Client: An aspartate in one of the target's loops faces both an arginine and a lysine of my antibody Fv. The target is the bacteriophage SP-beta YorD domain-containing protein from Bacillus.

Target sequence: MIQVYRYDENLMFIEPMLISQKDEEGNYVIPSDCTTIPLPDSPSLFKAKFDAKKQKWIESATQEEIEAVLSSETIDDSPVSQLKQQNALLLMQLAEAQKQLQEQAETTSNLLLSLAEKGVL

Starting design: VH: QVQLVQSGAEVKKPGASVKVSCKASGYTYPNEVIHWVRQAPGQGLEWMGRIRVADANIKYAPRLQDRVTMTRDTSTSTVYMELSSLRSEDTAVYYCAREIRNLLLYWGQGTTVTVSS VL: DVVMTQSPLSLPVTLGQPASISCKSSQSVDPDDPYTSLNWFQQRPGQSPRRLIYEISNRYSGVPDRFSGSGSGTDFTLKISRVEAEDVGVYYCMQVLNALFTFGQGTRLEIK

Backbone model:
């Protein structure tokens, strides 16, 4: 099987696909609306469009579309998200404090045992 | 509104594995990329890697590549990070973050993973 | 491997005074190269990191104009012209290089 990338009639990226179908000569049958050229690793494309002349994916988002994403209020400050962050930190702090208390209890127990062995208790 | 909601806190023993989920909602792109970043108590941010959701294209941080596995489930818009052979040094808050054009724009709430004997 | 070095690691500041945070990279950042970028994040106490500055000097929407980024080559600076109580937290620089993301150690800003 091979990985291909499907585009629409405007050359806009739709989805990846796996192709296993082969012709009589053993070559994979690539649909006419697909390319084997992968999407670029970096930078990621916001609206990927296939440039058939250059055989590569390009950014087709307008400046206005990009600015709309960058200007949206998307600080992850929802009440639920904030509470979950605070809970995660508190649970971590609690777990660390419990570990410290258990270590102190073990140290105290060992000291008491040592004192009892020496006849002090 | 774009949201990344992560799975709940985990407590693990050394040598175990942990799998943290991150579910995206609100707004999706065909070429969505999710990163994982962790933060040990009192320490800085450490990038772990990223996955492109559409085709499961992955980049791992070289220091972690032998122990980290990233997967996704496109039907639920969820990505996963699994860290194996856990050590006490892996105790951290694990964040997912959504990238657009090399910009980490949206961050999950964090998942606390505690590794203790 | 990219190494990002921040200084200072701890920055106590009096309210209303300026603050300056340095970030140095082992790899040059060319603003015209789409494969590299330099960004800043803020993490307030008890919160997830949040975006602050992208591509050296651009503020995200909602970031106060008292924050500014500058620099070139391997040396970058985040400045806060007048520190406010809400600015307390840890500041990270981050470099993208060929899809790899590297954070600095962080600078903890505190009110003294």
């Amino acid at each position: 099987m091979i990985q291909v990338y499907r585009y629409d009639e405007n050359l806009m990226f739709i989805e990846p696909m796996l192709i296993s179908q082969k012709d009589e000569e053993g070559n994979y049958v690539i649909p006419s609306d697909c390319t084997t050229i992968p999407l670029p690793d970096s930078p990621s494309l916001f609206k990927a469009k296939f440039d058939a002349k250059k055989q590569k994916w390009i950014e087709s988002a307008t400046q206005e579309e990009i600015e709309a994403v960058l200007s949206s209020e998307t600080i992850d400050d929802s009440p639920v998200s904030q509470l979950k962050q605070q809970n995660a930190l508190l649970l971590m702090q609690l777990a660390e404090a419990q570990k410290q208390l258990q270590e102190q209890a073990e140290t105290t127990s060992n000291l008491l045992l040592s004192l009892a062995e020496k006849g002090v208790l | 509104q774009v949201q990344l909601v992560q799975s709940g806190a985990e407590v693990k023993k050394p040598g175990a594995s942990v799998k943290v989920s991150c579910k995206a909602s609100g707004y999706t792109y065909p070429n969505e990329v999710i990163h994982w970043v962790r933060q040990a108590p009192g320490q800085g941010l450490e990038w772990m890697g990223r996955i492109r959701v559409a085709d499961a294209n992955i980049k791992y941080a070289p220091r972690l590549q032998d122990r980290v596995t990233m997967t996704r489930d496109t039907s639920t818009s969820t990505v996963y990070m699994e860290l194996s052979s856990l050590r006490s040094e892996d105790t951290a808050v694990y964040y997912c973050a959504r990238e657009i054009r090399n910009l980490l724009l949206y961050w999950g709430q964090g998942t606390t993973v505690t590794v203790s004997s | 491997d990219v190494v990002m070095t921040q200084s200072p690691l701890s920055l106590p500041v009096t309210l209303g005074q300026p603050a300056s945070i340095s970030c140095k990279s082992s790899q040059s950042v060319d603003p015209d190269d789409p494969y590299t970028s330099l960004n800043w994040f803020q993490q307030r106490p008890g919160q997830s990191p949040r975006r602050l500055i992208y591509e050296i000097s651009n503020r995200y929407s909602g970031v106060p104009d008292r924050f500014s980024g500058s620099g070139s080559g391997t040396d970058f600076t985040l400045k806060i012209s007048r520190v406010e109580a809400e600015d307390v937290g840890v500041y990270y620089c981050m470099q993208v290089l060929n899809a790899l993301f590297t954070f600095g150690q962080g600078t903890r800003l505190e009110i003294k």

Consultant: That is Asp41, in the loop from Leu39 to Phe46. I number each chain sequentially and mark antibody residues VH or VL; unmarked residues are the target's. All structures and outcomes here are computed, with no experiment to confirm them.

Client: Does the variant with valine in place of VH Pro30 and phenylalanine in place of VH Asn102 hold the target more tightly?

Consultant: Seemingly not; its predicted grip loosens. In the starting design, VH Pro30 rests on Phe13, while VH Asn102 in CDR-H3 hydrogen-bonds to Ser42 and touches Pro43. Phenylalanine cannot make that bond, but the variant has no reliable pose, and neither mutation can be blamed alone.

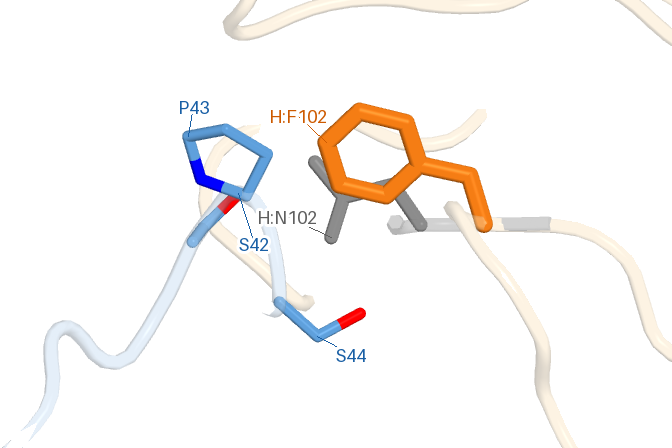
Phenylalanine in place of VH Asn102 near Ser42, Pro43 and Ser44, with the old side chain gray, the new orange and target residues blue. These views use one predicted model apiece and draw its polar contacts as dashes; a bond that most other predictions lack is treated as absent in the text.

Client: Asparagine in place of VH Arg50, with isoleucine in place of VL Tyr54: tighter, looser or the same?

Consultant: Looser, by prediction, so the starting design stays. VH Arg50 in CDR-H2 bonds to the Asp41 backbone, and framework VL Tyr54 lies against Leu70. The shorter replacements may not reach those partners, though no dependable pose emerges to show it.

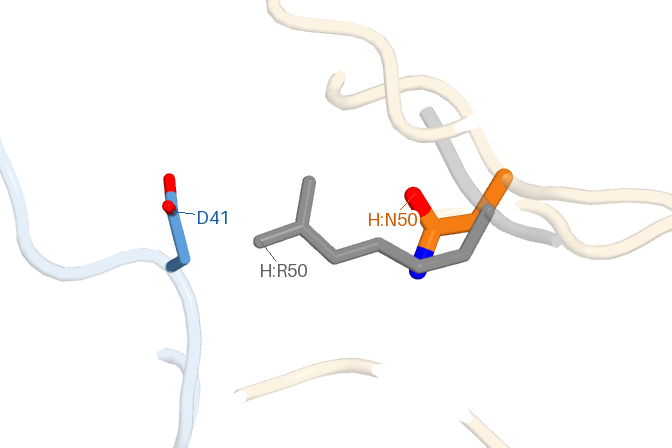
Asparagine in place of VH Arg50, near Asp41.

Client: Do histidines in place of VH Arg101 and VL Tyr35 strengthen or weaken the complex?

Consultant: They strengthen the modelled complex, making this the running best. VH His101 gives up arginine's salt bridge to Glu59 but keeps its backbone bond to Ser44, adds a bond to that serine's backbone, and nestles against Pro43 and Phe46. VL His35 only grazes Ser42, where tyrosine packed, and the VL Ala99 backbone gains a bond to Ser42. A compact polar ring may suit this loop, but the credit belongs to the pair.

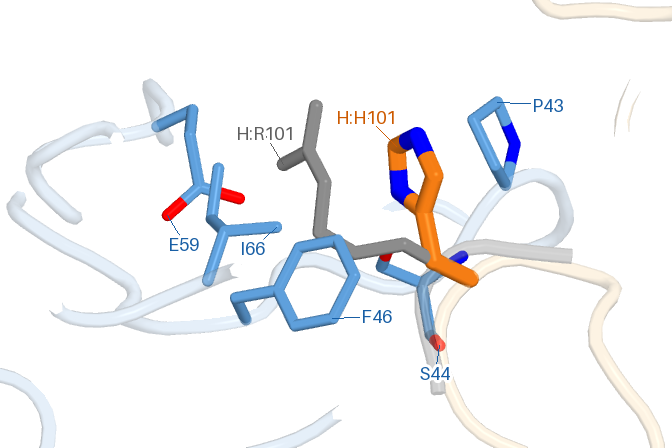
Histidine in place of VH Arg101, with Pro43, Ser44, Phe46 and Glu59.

Client: Would valine in place of VL Ser61 make the binder better?

Consultant: Probably not; predicted binding looks unchanged, so serine stays. Either side chain at this CDR-L2 position leans on Ser71, a small polar partner that presumably offers valine little to bury.

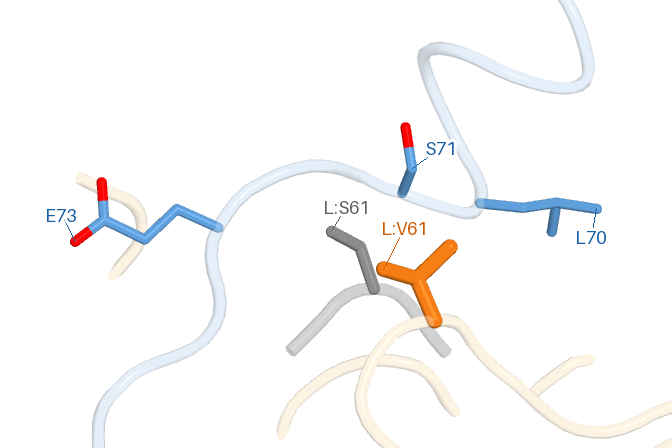
Valine in place of VL Ser61, near Leu70, Ser71 and Glu73.

Client: What's the binding verdict on asparagine in place of VH Tyr106?

Consultant: Favorable: stronger predicted binding, and the mutation joins the running best. This CDR-H3 position trades tyrosine's packing against Ile75 for a hydrogen bond to Glu73. VL Arg51 also gains a bond to the Glu73 backbone, and VH Gln109 meets Leu89. An amide is a good donor for a carboxylate, and its smaller size may let the neighbours settle closer.

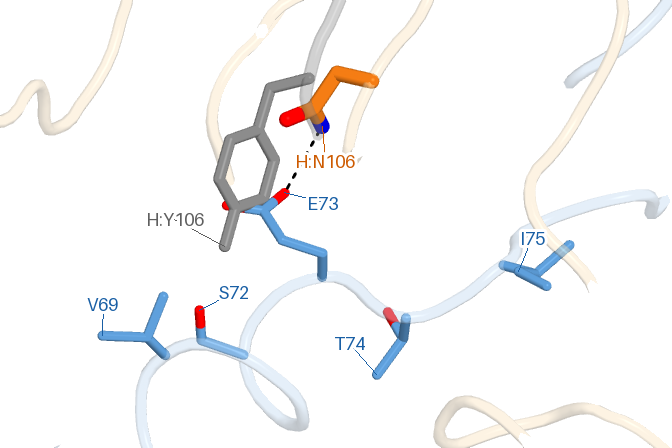
Asparagine in place of VH Tyr106, near Glu73, Thr74 and Ile75.

Client: Does lysine in place of VH Glu99 give a tighter hold?

Consultant: Seemingly not; the computed grip loosens greatly. The CDR-H3 glutamate hydrogen-bonds to Ser44, whereas lysine turns to the Asp41 backbone. VH His101 loses its bond to the Ser44 backbone, VH Asn57 loses its bond to Asp41, and VH Arg50 switches from the Asp41 backbone to a salt bridge. Reversing the charge appears to upset a whole polar network.

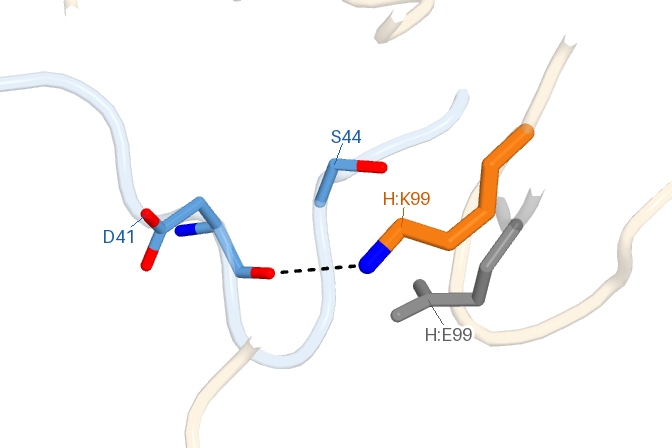
Lysine in place of VH Glu99, with Asp41 and Ser44.

Client: Valine in place of VL Pro34: tighter, looser or the same?

Consultant: The same, as modelled, and proline stays. Both residues at this CDR-L1 position sit against Pro43, suggesting that either small nonpolar side chain serves. An added contact between VH Ala54 and Phe13 brings no evident benefit.

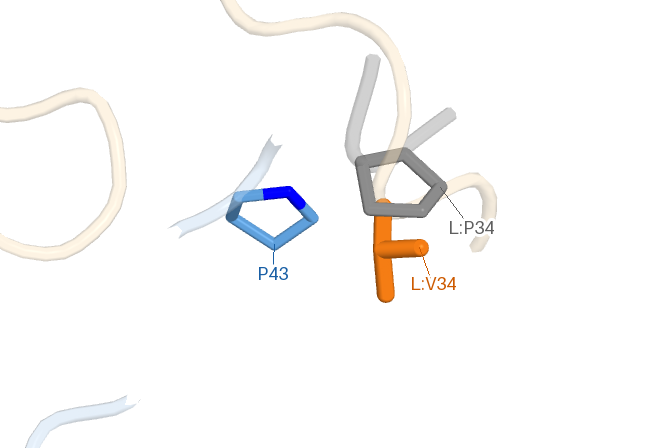
Valine in place of VL Pro34, beside Pro43.

Client: Does aspartate in place of VH Lys59 strengthen or weaken the complex?

Consultant: It is predicted to do neither, so lysine stays. A CDR-H2 salt bridge with Asp41 becomes two negative charges close together. That would ordinarily cost something, so the contacts don't explain this result.

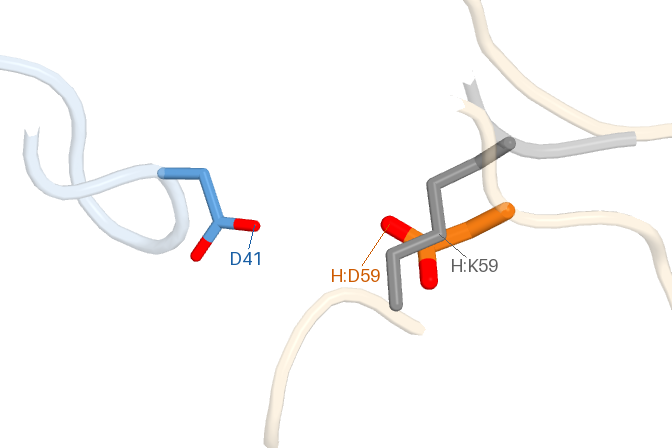
Aspartate in place of VH Lys59, beside Asp41.

Client: Would aspartate in place of VL His35 improve the binder?

Consultant: Probably not; the prediction looks worse. Histidine brushes Ser42, and aspartate only skims Ser42 and Pro43. Farther off, VH Asn106 loses its bond to Glu73 and VL Arg51 its bond to the Leu70 backbone, although VL Arg51 gains a salt bridge to Glu73 and VH Leu105 meets Leu70. An acid may be unwelcome beside a loop already carrying Asp41.

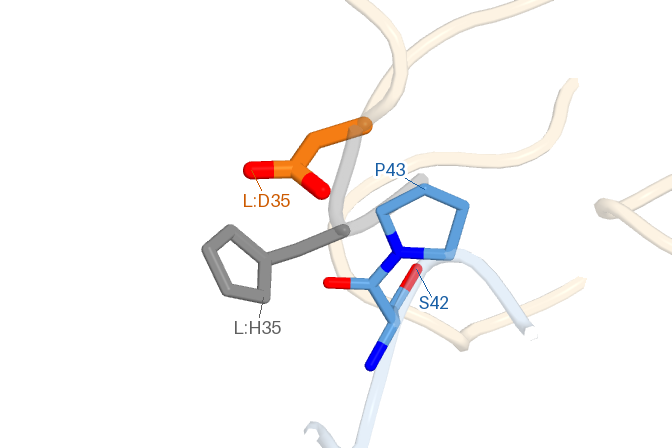
Aspartate in place of VL His35, near Ser42 and Pro43.

Client: What's the verdict on methionine in place of VL Tyr60?

Consultant: Unfavorable: weaker expected binding. Either residue at this CDR-L2 position hardly reaches Leu70, so the effect may be indirect. VH Asn57 loses its bond to Asp41, VH Tyr29 moves from Val69 to Phe46, and VH Val93 replaces VH Val5 against Met92.

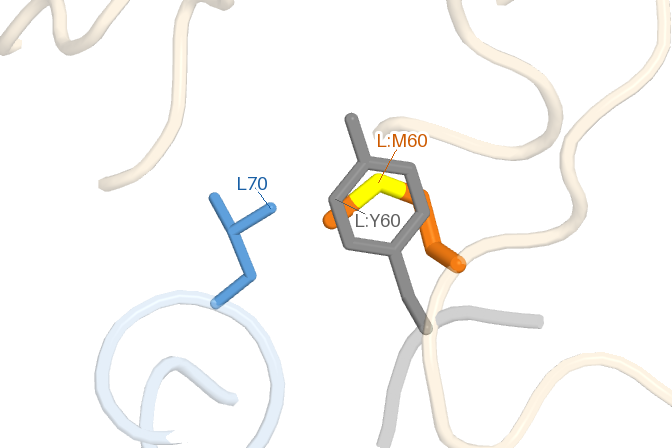
Methionine in place of VL Tyr60, near Leu70.

Client: Does the variant with serine in place of VL Ala99 hold on more tightly?

Consultant: Seemingly not; its modelled grip stays similar, and alanine remains. The CDR-L3 serine keeps the backbone bond to Ser42 and adds one to the Asp41 backbone. But the pose shifts, and the bonds from VH Asn57 to Asp41 and VH Asn102 to Ser42 disappear, perhaps cancelling the gain.

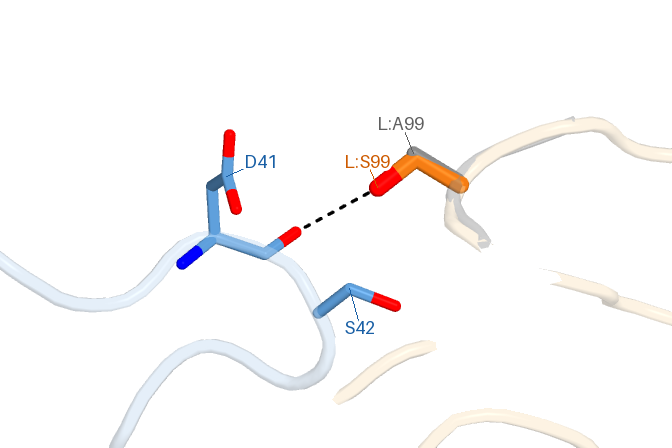
Serine in place of VL Ala99 near Asp41 and Ser42, with the old binder laid onto the new pose.

Client: Threonine in place of VH Asn102, with asparagine in place of VL Tyr54: tighter, looser or the same?

Consultant: Looser, in the prediction. VH Thr102 lacks the bond to Ser42 and only glances off Pro43 and Ser44. VL Asn54 finds no stable partner where tyrosine covered Leu70, and VH His101 slides from Pro43 and Phe46 to Ile66. Both patches lose contact, so either mutation could be responsible.

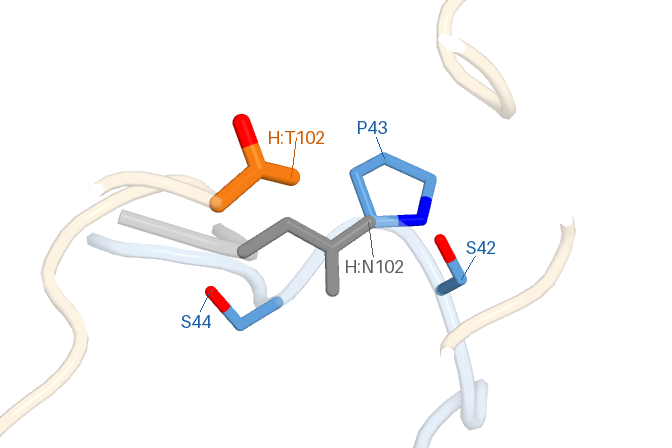
Threonine in place of VH Asn102, near Ser42, Pro43 and Ser44.

Client: Do glutamine in place of VH Asn31 and arginine in place of VH Asp55 strengthen or weaken the complex?

Consultant: They weaken it, as computed. In CDR-H1, glutamine loses asparagine's bond to the Leu45 backbone. In CDR-H2, arginine still touches Tyr5 but drops aspartate's hydrogen bond to it and the contact with Pro16. It forms a salt bridge with Asp41 and bonds to the Leu39 backbone, which VH Arg52 releases. The new charge pairing apparently cannot cover the combined losses.

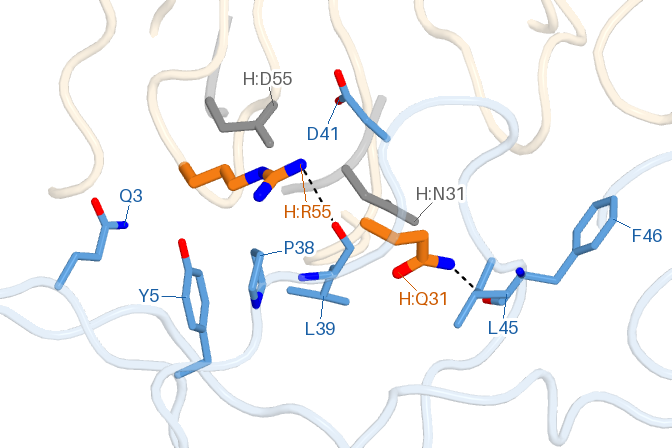
Arginine in place of VH Asp55 and glutamine in place of VH Asn31, with Tyr5, Leu39, Asp41 and Leu45.

Client: Would serine in place of VL Pro34 and tyrosine in place of VL His35 make a better binder?

Consultant: Probably not; predicted binding looks worse. Serine lets go of Pro43, and the restored tyrosine takes up that contact. Bonds from VH Asn57 to Asp41 and VH Asn106 to Glu73 vanish too. Serine may be too small or polar for a spot that accepts valine, but its effect cannot be separated from tyrosine's.

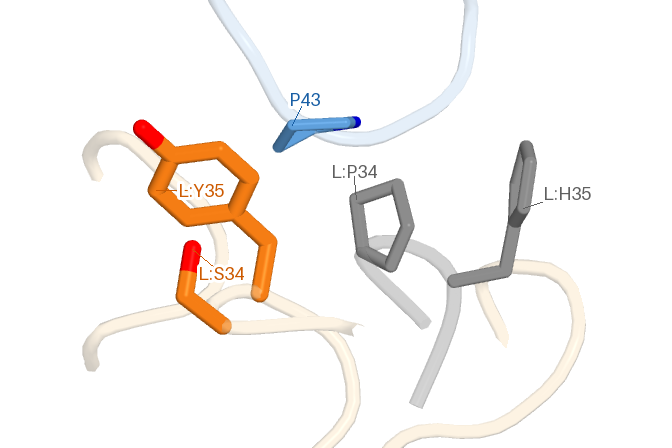
Tyrosine in place of VL His35 and serine in place of VL Pro34 near Pro43, with the old binder laid onto the new pose.

Client: What's the binding verdict on phenylalanine in place of VH Leu105?

Consultant: Favorable: much stronger predicted binding, and a new running best. The CDR-H3 leucine scarcely reaches Val69 and Leu70, whereas the ring presses against Leu70 and Glu73, probably filling spare room beside the target's helix. VH Ile100 now meets Val69, and VH Gln1 meets Glu73. The gain comes even though VH His101 loses its Pro43 contact and one bond to Ser44.

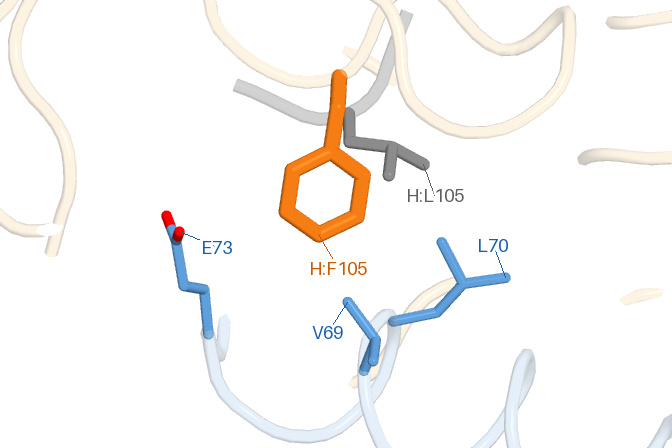
Phenylalanine in place of VH Leu105, with Val69, Leu70 and Glu73.

Client: Which design comes out best overall?

Consultant: That one, carrying VH His101, VH Phe105, VH Asn106 and VL His35. It is predicted to bind far better than the start, with a confidently modelled interface.

Final design: VH: QVQLVQSGAEVKKPGASVKVSCKASGYTYPNEVIHWVRQAPGQGLEWMGRIRVADANIKYAPRLQDRVTMTRDTSTSTVYMELSSLRSEDTAVYYCAREIHNLLFNWGQGTTVTVSS VL: DVVMTQSPLSLPVTLGQPASISCKSSQSVDPDDPHTSLNWFQQRPGQSPRRLIYEISNRYSGVPDRFSGSGSGTDFTLKISRVEAEDVGVYYCMQVLNALFTFGQGTRLEIK

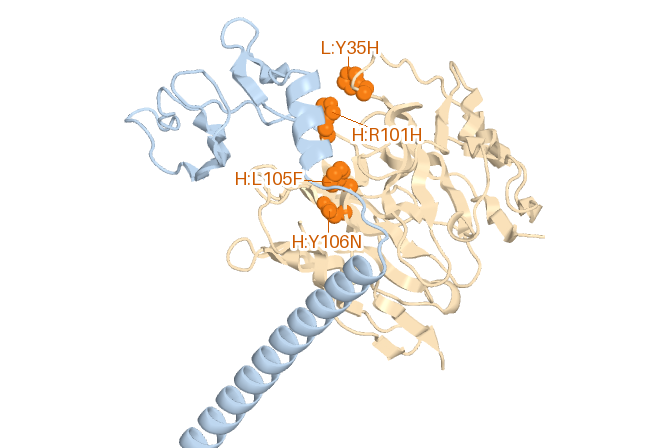
The whole final complex, with the target pale blue, the binder pale orange and side chains that differ from the start as orange spheres.

Client: So what does this target want from a binder?

Consultant: The predictions favor a hold on two patches. Around Leu70 and Glu73, they favor an aromatic ring at VH 105 beside a small hydrogen-bond donor at VH 106, each supported by a single mutation. Along the Asp41 loop, they favor glutamate at VH 99 for Ser44, the histidines at VH 101 and VL 35 as a pair, and proline or valine at VL 34 for Pro43.

They argue against lysine at VH 99 above all, and against aspartate at VL 35 or methionine at VL 60. Keeping VH Arg50, VH Asp55, VH Asn102 and VL Tyr54 looks prudent, though that evidence comes only from paired mutations. Adding a bond to Asp41 brings no predicted gain when it displaces the bonds already holding that loop.